Scientist: What is the target, and where is the site?

Colleague: It is the osmotically inducible protein OsmC from the Bacteroidota/Chlorobiota group, possibly just one domain. The site spans two helical stretches and their neighboring loops.

Scientist: The target sequence is: MGNGEAFSPTDLFATSLGICGITTIAIKMKDMDINFDNTAVRVEKHMTTDLPRKVAKVIVEYTFAQRINELYRDTIRKIAESCPVALSISPEVEKVYIYNFPDQLPLRFDFEIISPLSASTFI

The starting binder, a nanobody numbered sequentially along its chain, is: EVQLQASGGGLVQAGGSLRLSCAASRSIRKIHITGWYRQAPGKQRELVASINDKGKTAYPDSVKGRFAISRDNAENTVYLQMNSLKPEDTAVYYCNTFLPTGDNFWGQGTQVTVSS

Structure prediction before any mutation:
Amino acid sequence: MGNGEAFSPTDLFATSLGICGITTIAIKMKDMDINFDNTAVRVEKHMTTDLPRKVAKVIVEYTFAQRINELYRDTIRKIAESCPVALSISPEVEKVYIYNFPDQLPLRFDFEIISPLSASTFI
Amino acid sequence: EVQLQASGGGLVQAGGSLRLSCAASRSIRKIHITGWYRQAPGKQRELVASINDKGKTAYPDSVKGRFAISRDNAENTVYLQMNSLKPEDTAVYYCNTFLPTGDNFWGQGTQVTVSS
């Protein structure tokens, strides 16, 4: 419980996916002259609209604070998407990854898919 | 598991050239990316050249135009040609390679010393 607010168990589930990805990147690319400090992690959780109630989709968005060598960007994506949490959750959960590198920020960077039943976590 | 053998270091006068080699101990059907790094005493390790499986290269400004990375697929070896060497290039040079799985491996360092 943060500042008296509670994350639901499924919020923690979704957040774990986002944190696992960036943590795994930082560990595997230690000492590689790539700075992952202050990377923003945004997570959206989308529940099923029909029964049974479960997590249907998790959107993980990374915004890197520093320029990253273009040749390593595909490697970064592969590492995040194969982190231990990503490999451990049900394949029925749709995982969507968005990567914002400083010189490639999308023009439509917004949160259009926020509903009353969705949650966003900014870390 | 991949073992990397870095070689070709030595002592050279400023303005001179050296070629480093990074040989993989096993045939790798697909190497995703290889990078050369250097670390001087008391400094952080820094990337000086990278090459991916399609032959695209990248260099920081500090070495651009002086260093050239290349790959010999038949020998599973990546080379770093270093020209117009400066005393500031003095460091231990390391190679690193990533497999498609995201696993990566470091070679042992080779010392490059550039005298003025």

Colleague: All structures and binding effects here are inferred by computation, not observed. Each candidate is compared with the template, the best design so far.

Scientist: What about glutamate in place of His32 in CDR1, with glycine in place of Ser50 in CDR2?

Colleague: The pair is computed to be favorable and becomes the template. Position 32 trades a hydrogen bond to target Thr75 for a salt bridge with Lys78, while position 50 loses its hydrogen bond to target Asn69. Binder Lys54 also pairs with target Asp74. Charge matching may help, but neither mutation is isolated.

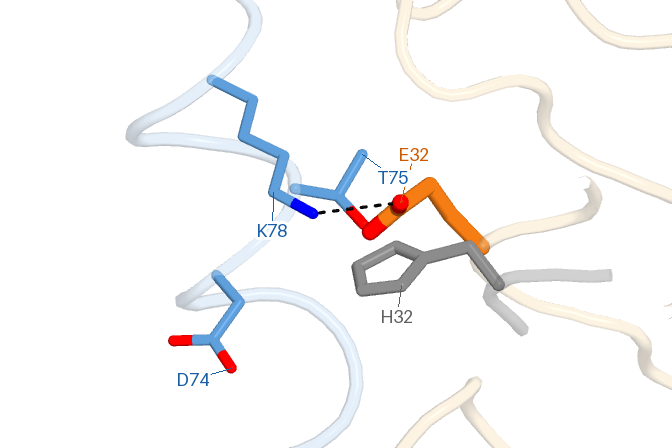
Glutamate (orange) in place of His32 (gray), with target Asp74, Thr75 and Lys78 (blue). Each close-up shows one of several predicted models, with close polar atoms joined by dashes; the description keeps to bonds found in a majority of the models.

Scientist: And proline in place of Asp103, in CDR3?

Colleague: That is computed to be unfavorable. Aspartate forms a salt bridge with target Lys28, which proline cannot, and the candidate has no reliable pose.

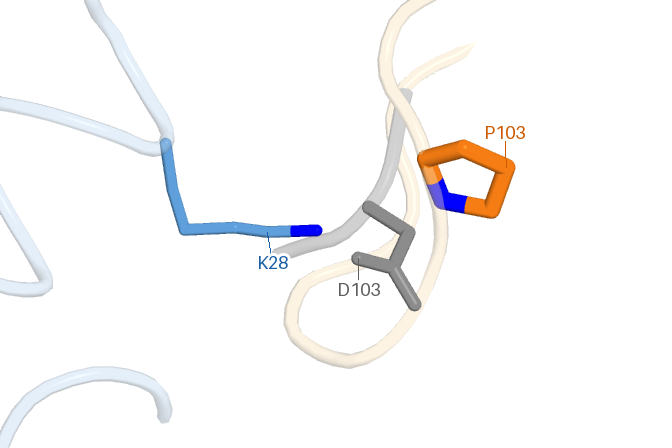
Proline in place of Asp103, with target Lys28.

Scientist: Threonine in place of Asn96 and glutamine in place of Asp103, both in CDR3?

Colleague: Together they are computed to be strongly unfavorable, leaving the pose uncertain. Asn96 only grazes target Met32, whereas Asp103 supplies the charge facing Lys28. Either mutation could contribute.

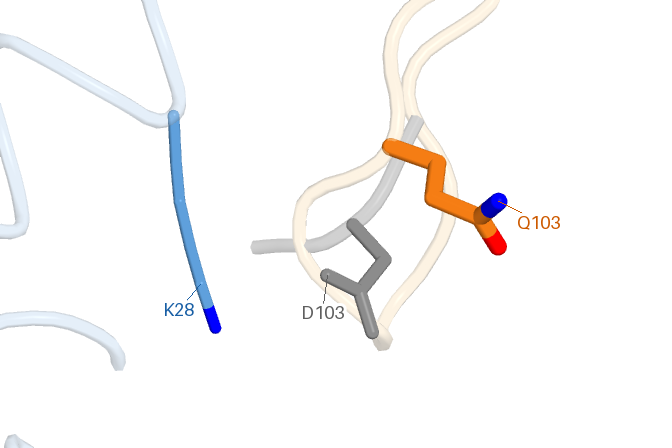
Glutamine in place of Asp103, with target Lys28.

Scientist: How about aspartate in place of Asn96, with leucine in place of Gly102?

Colleague: This candidate is computed to be very unfavorable, with no dependable pose. Gly102 in CDR3 lies lightly against target Lys28 and Ile79. Leucine might crowd that spot, though the accompanying mutation obscures its effect.

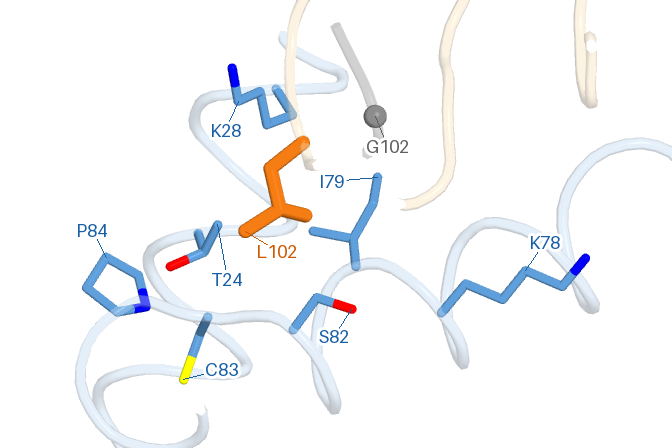
Leucine in place of Gly102, with target residues including Lys28, Ile79 and Ser82.

Scientist: What does aspartate in place of Asn96 do alone?

Colleague: Even alone it is computed to be strongly unfavorable, and the pose is unresolved. It could therefore account for the previous result. The shape hardly changes, so a charge beside the target's nonpolar Met32 may be costly.

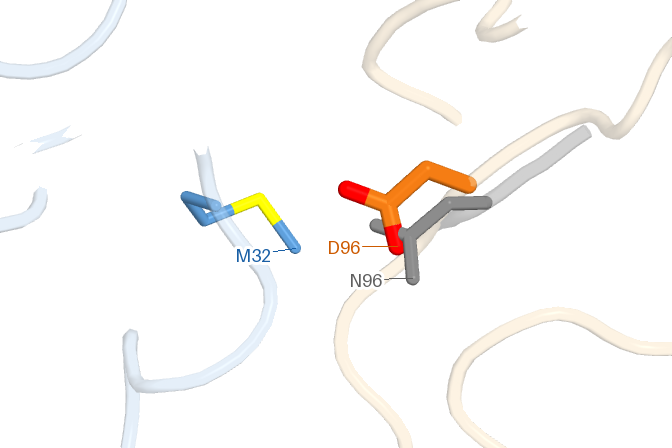
Aspartate in place of Asn96, overlaid on the earlier pose, with target Met32.

Scientist: Tyrosine in place of Thr101, in CDR3?

Colleague: Tyrosine is computed to be favorable and enters the template. Threonine only brushes target Lys28 and Ile79, while the ring rests against Lys78 and Ser82. Its broad face plausibly suits the lysine's long hydrocarbon stem.

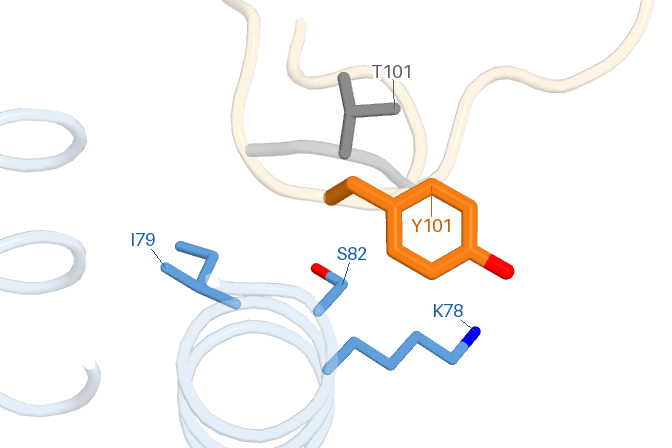
Tyrosine in place of Thr101, with target Lys78, Ile79 and Ser82.

Scientist: Leucine in place of Asn52 in CDR2, plus methionine in place of Gly102?

Colleague: The combination is computed to be highly unfavorable and yields no trustworthy pose. Asn52 sits against target Leu71, and Gly102 skims Lys28 and Ile79. Added bulk at 102 is a suspect, but cannot be separated from the CDR2 mutation.

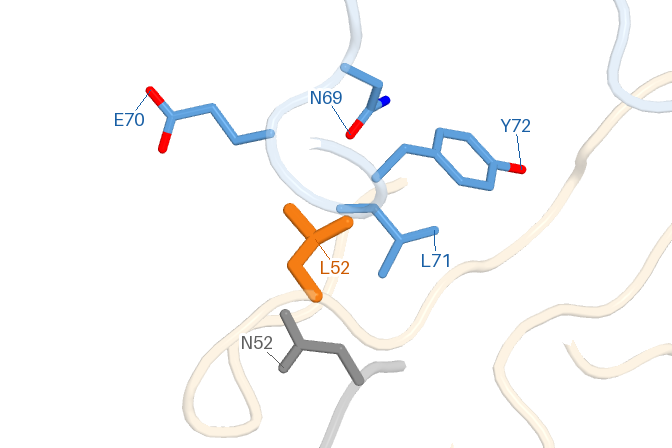
Leucine in place of Asn52, overlaid on the earlier pose, with target Asn69, Glu70, Leu71 and Tyr72.

Scientist: What of valine in place of Glu32, with glycine in place of Ala58 in CDR2?

Colleague: They are computed to be roughly neutral, so the template stays. Valine gives up the salt bridge to target Lys78 and hydrogen bond to Thr75, and glycine loses most contact with Leu71. New contacts, binder Leu47 with target Asp33 and binder Phe98 with target Tyr72, may compensate.

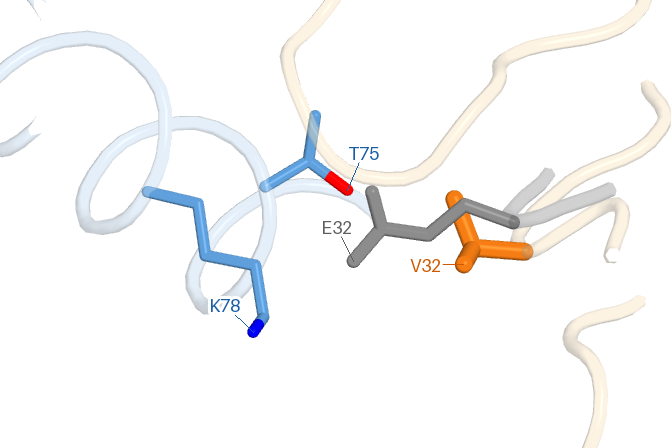
Valine in place of Glu32, with target Thr75 and Lys78.

Scientist: Tyrosine in place of Asn96?

Colleague: It is computed to be unfavorable. The ring makes fuller contact with target Met32, but binder Tyr37, Asp103 and Trp106 lose their polar links to target Tyr72, Lys28 and Asp31, respectively. New contacts elsewhere apparently fall short, suggesting that this position tolerates bulk poorly, as it does negative charge.

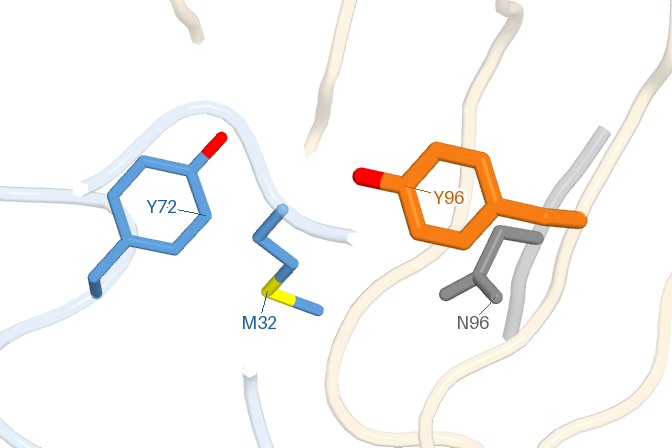
Tyrosine in place of Asn96, with target Met32 and Tyr72.

Scientist: Aspartate in place of Asn96, with glutamate in place of Tyr101?

Colleague: That pairing is computed to be very unfavorable, without a credible pose. It removes the ring lying against target Lys78 and Ser82, but aspartate at 96 is already damaging alone, so we learn little about glutamate.

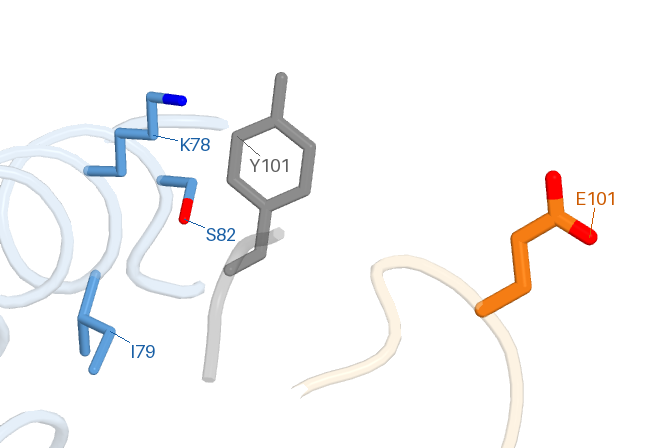
Glutamate in place of Tyr101, overlaid on the earlier pose, with target Lys78, Ile79 and Ser82.

Scientist: Lysine in place of Ala58, with valine in place of Asn96?

Colleague: These are computed to be strongly unfavorable, and the binder cannot be placed reliably. A long charged chain replaces the methyl against target Leu71, and a branched nonpolar one replaces the amide near Met32. Either might fit badly.

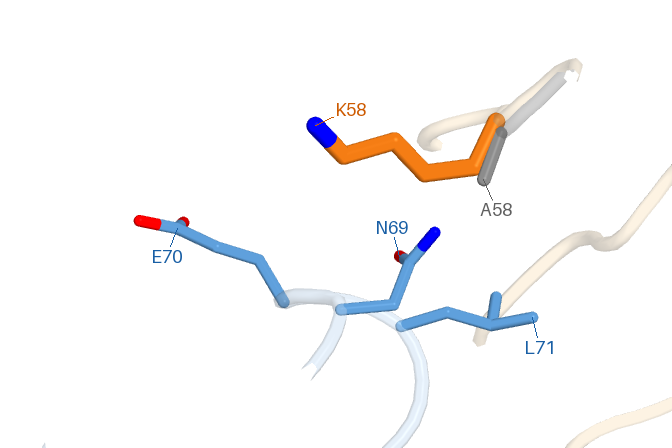
Lysine in place of Ala58, overlaid on the earlier pose, with target Asn69, Glu70 and Leu71.

Scientist: And asparagine in place of Ala58?

Colleague: This mutation is computed to be favorable, and the template adopts it. Contact with target Leu71 gives way to a hydrogen bond with Asn69, a natural partner for a short amide. Framework Arg45 also reaches target Asp31 and Asp33, so the benefit may extend beyond position 58.

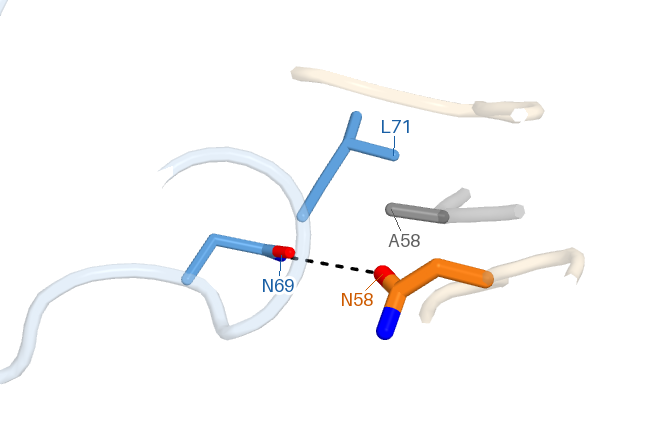
Asparagine in place of Ala58, with target Asn69 and Leu71.

Scientist: Tryptophan in place of Tyr101, together with alanine in place of Asp103?

Colleague: The outcome is computed to be highly unfavorable. Tryptophan keeps contact with target Ser82 and adds a backbone hydrogen bond with Lys28, but leaves Lys78. Alanine loses the Lys28 salt bridge and finds no lasting partner. Both losses may matter.

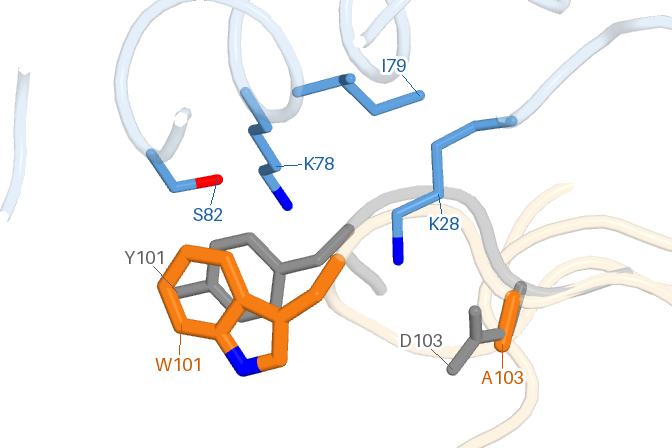
Tryptophan in place of Tyr101 and alanine in place of Asp103, with target Lys28, Lys78, Ile79 and Ser82.

Scientist: Alanine in place of Glu32, and methionine in place of Phe98 in CDR3?

Colleague: Computed to be favorable, this candidate becomes the template. Alanine surrenders the polar links to target Thr75 and Lys78. Flexible methionine keeps phenylalanine's contacts with target Met29, Met32 and Thr75, though not Tyr72. Binder Lys54 and Lys56 engage target Asp74 and Glu70, while Arg45 lets go. The fit may improve overall, but neither mutation can take sole credit.

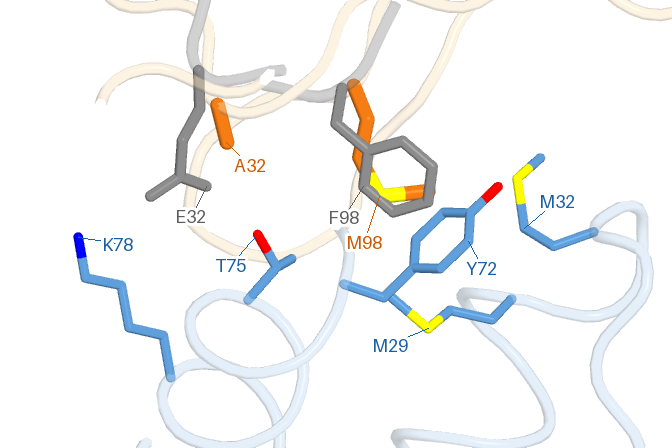
Methionine in place of Phe98 and alanine in place of Glu32, with target Met29, Met32, Tyr72, Thr75 and Lys78.

Scientist: Glutamine in place of Pro100, in CDR3?

Colleague: It is computed to be essentially neutral and is not kept. Both side chains merely skirt target Thr75 and Lys78, so this position probably contributes little directly.

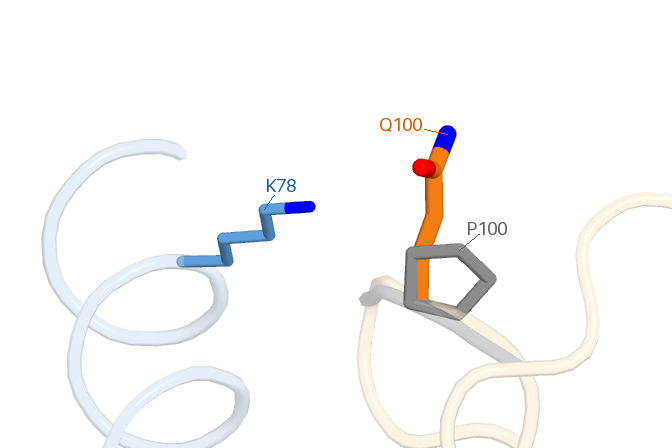
Glutamine in place of Pro100, with target Lys78.

Scientist: What about glutamine in place of Asp103 by itself?

Colleague: The mutation is computed to be unfavorable. The salt bridge with target Lys28 fades to a faint contact. Like proline and alanine, glutamine lacks negative charge, which suggests that charge matters here.

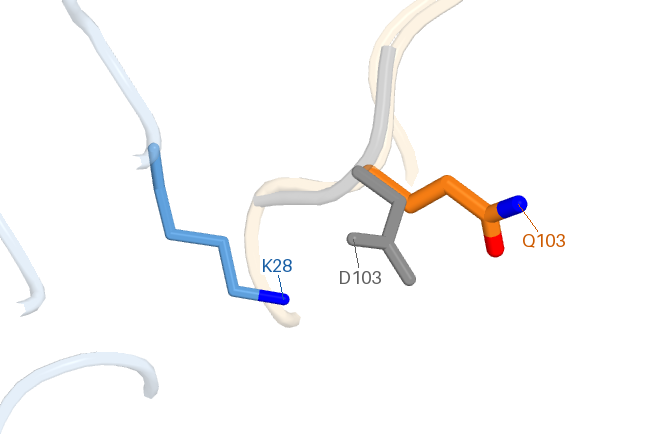
Glutamine in place of Asp103, with target Lys28.

Scientist: Alanine in place of Pro100?

Colleague: Its effect is computed to be negligible, leaving the template unchanged. Contact with target Thr75 and Lys78 remains slight. Binder Lys54 and Lys56 lose target Asp74 and Glu70, so those links may be dispensable.

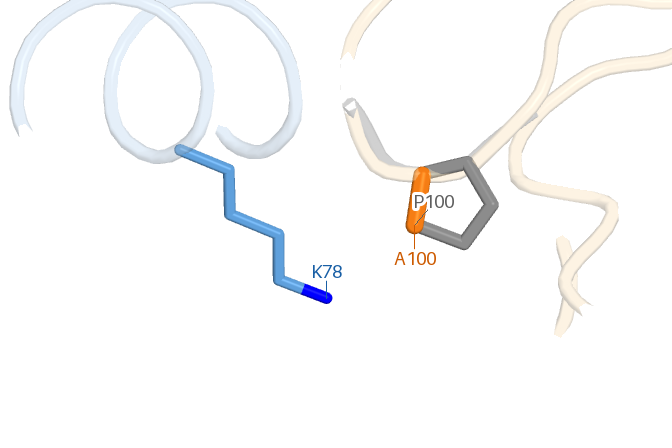
Alanine in place of Pro100, with target Lys78.

Scientist: Glycine in place of Lys30 in CDR1, with valine in place of Tyr101?

Colleague: Jointly they are computed to be very unfavorable, and no clear pose emerges. Lys30 has no stable target contact, so losing the ring against target Lys78 and Ser82 seems the likelier cause, although glycine could loosen CDR1.

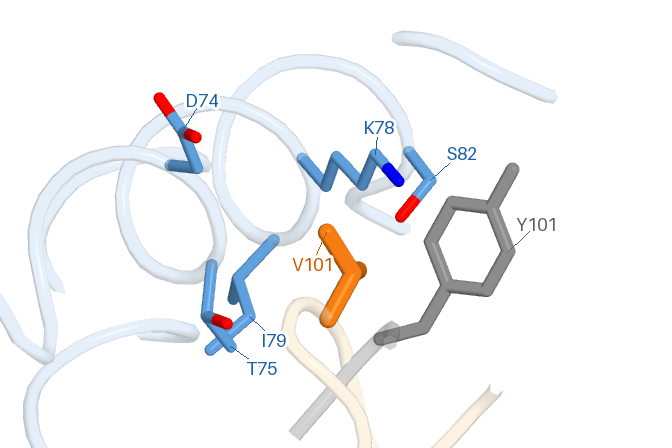
Valine in place of Tyr101, overlaid on the earlier pose, with target residues including Lys78, Ile79 and Ser82.

Scientist: Glutamine in place of Ile33, in CDR1?

Colleague: This is computed to be strongly unfavorable, with the pose left undetermined. Isoleucine nestles against target Leu71 and Tyr72, a hydrophobic surface that probably suits a polar amide poorly.

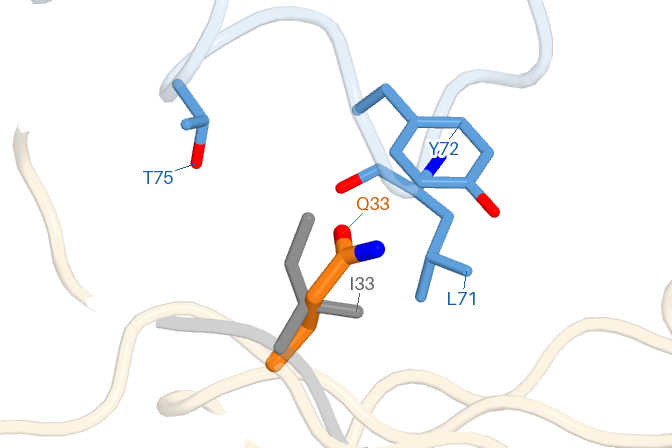
Glutamine in place of Ile33, overlaid on the earlier pose, with target Leu71, Tyr72 and Thr75.

Scientist: Which design comes out best overall?

Colleague: The template carrying Ala32, Gly50, Asn58, Met98 and Tyr101. It is computed to be far more favorable than the start, with a confidently predicted interface. Its sequence is: EVQLQASGGGLVQAGGSLRLSCAASRSIRKIAITGWYRQAPGKQRELVAGINDKGKTNYPDSVKGRFAISRDNAENTVYLQMNSLKPEDTAVYYCNTMLPYGDNFWGQGTQVTVSS

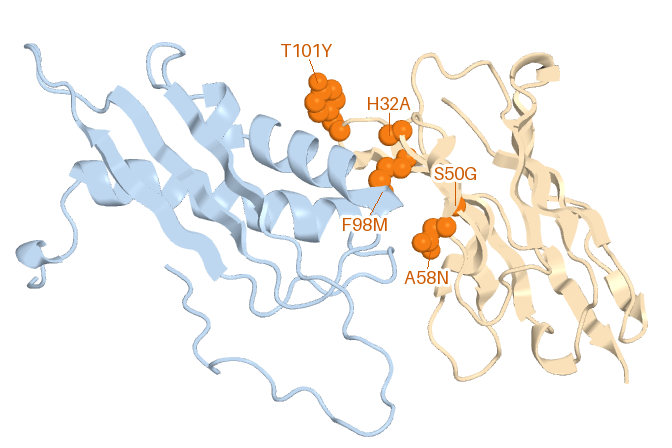
The final complex, with the target pale blue, the binder pale orange and side chains differing from the start as orange spheres.

Scientist: So what does this target want from a binder?

Colleague: The predictions favor a nonpolar center with matched polar groups around it. Binder Ile33 covers target Leu71 and Tyr72, Met98 meets Met29, Met32 and Thr75, and framework Tyr37 and Trp106 also lie against Met32. Around these, they favor tyrosine at binder 101 against target Lys78 and Ser82, a negative charge at 103 facing Lys28, and a short amide at 58 for Asn69. Binder positions 32 and 100 appear more forgiving.

They argue against a polar amide at binder 33, removing the charge at 103, and aspartate or a large ring at 96, where asparagine is best kept. Enlarging Gly102 also looks risky, though that evidence comes only from paired mutations.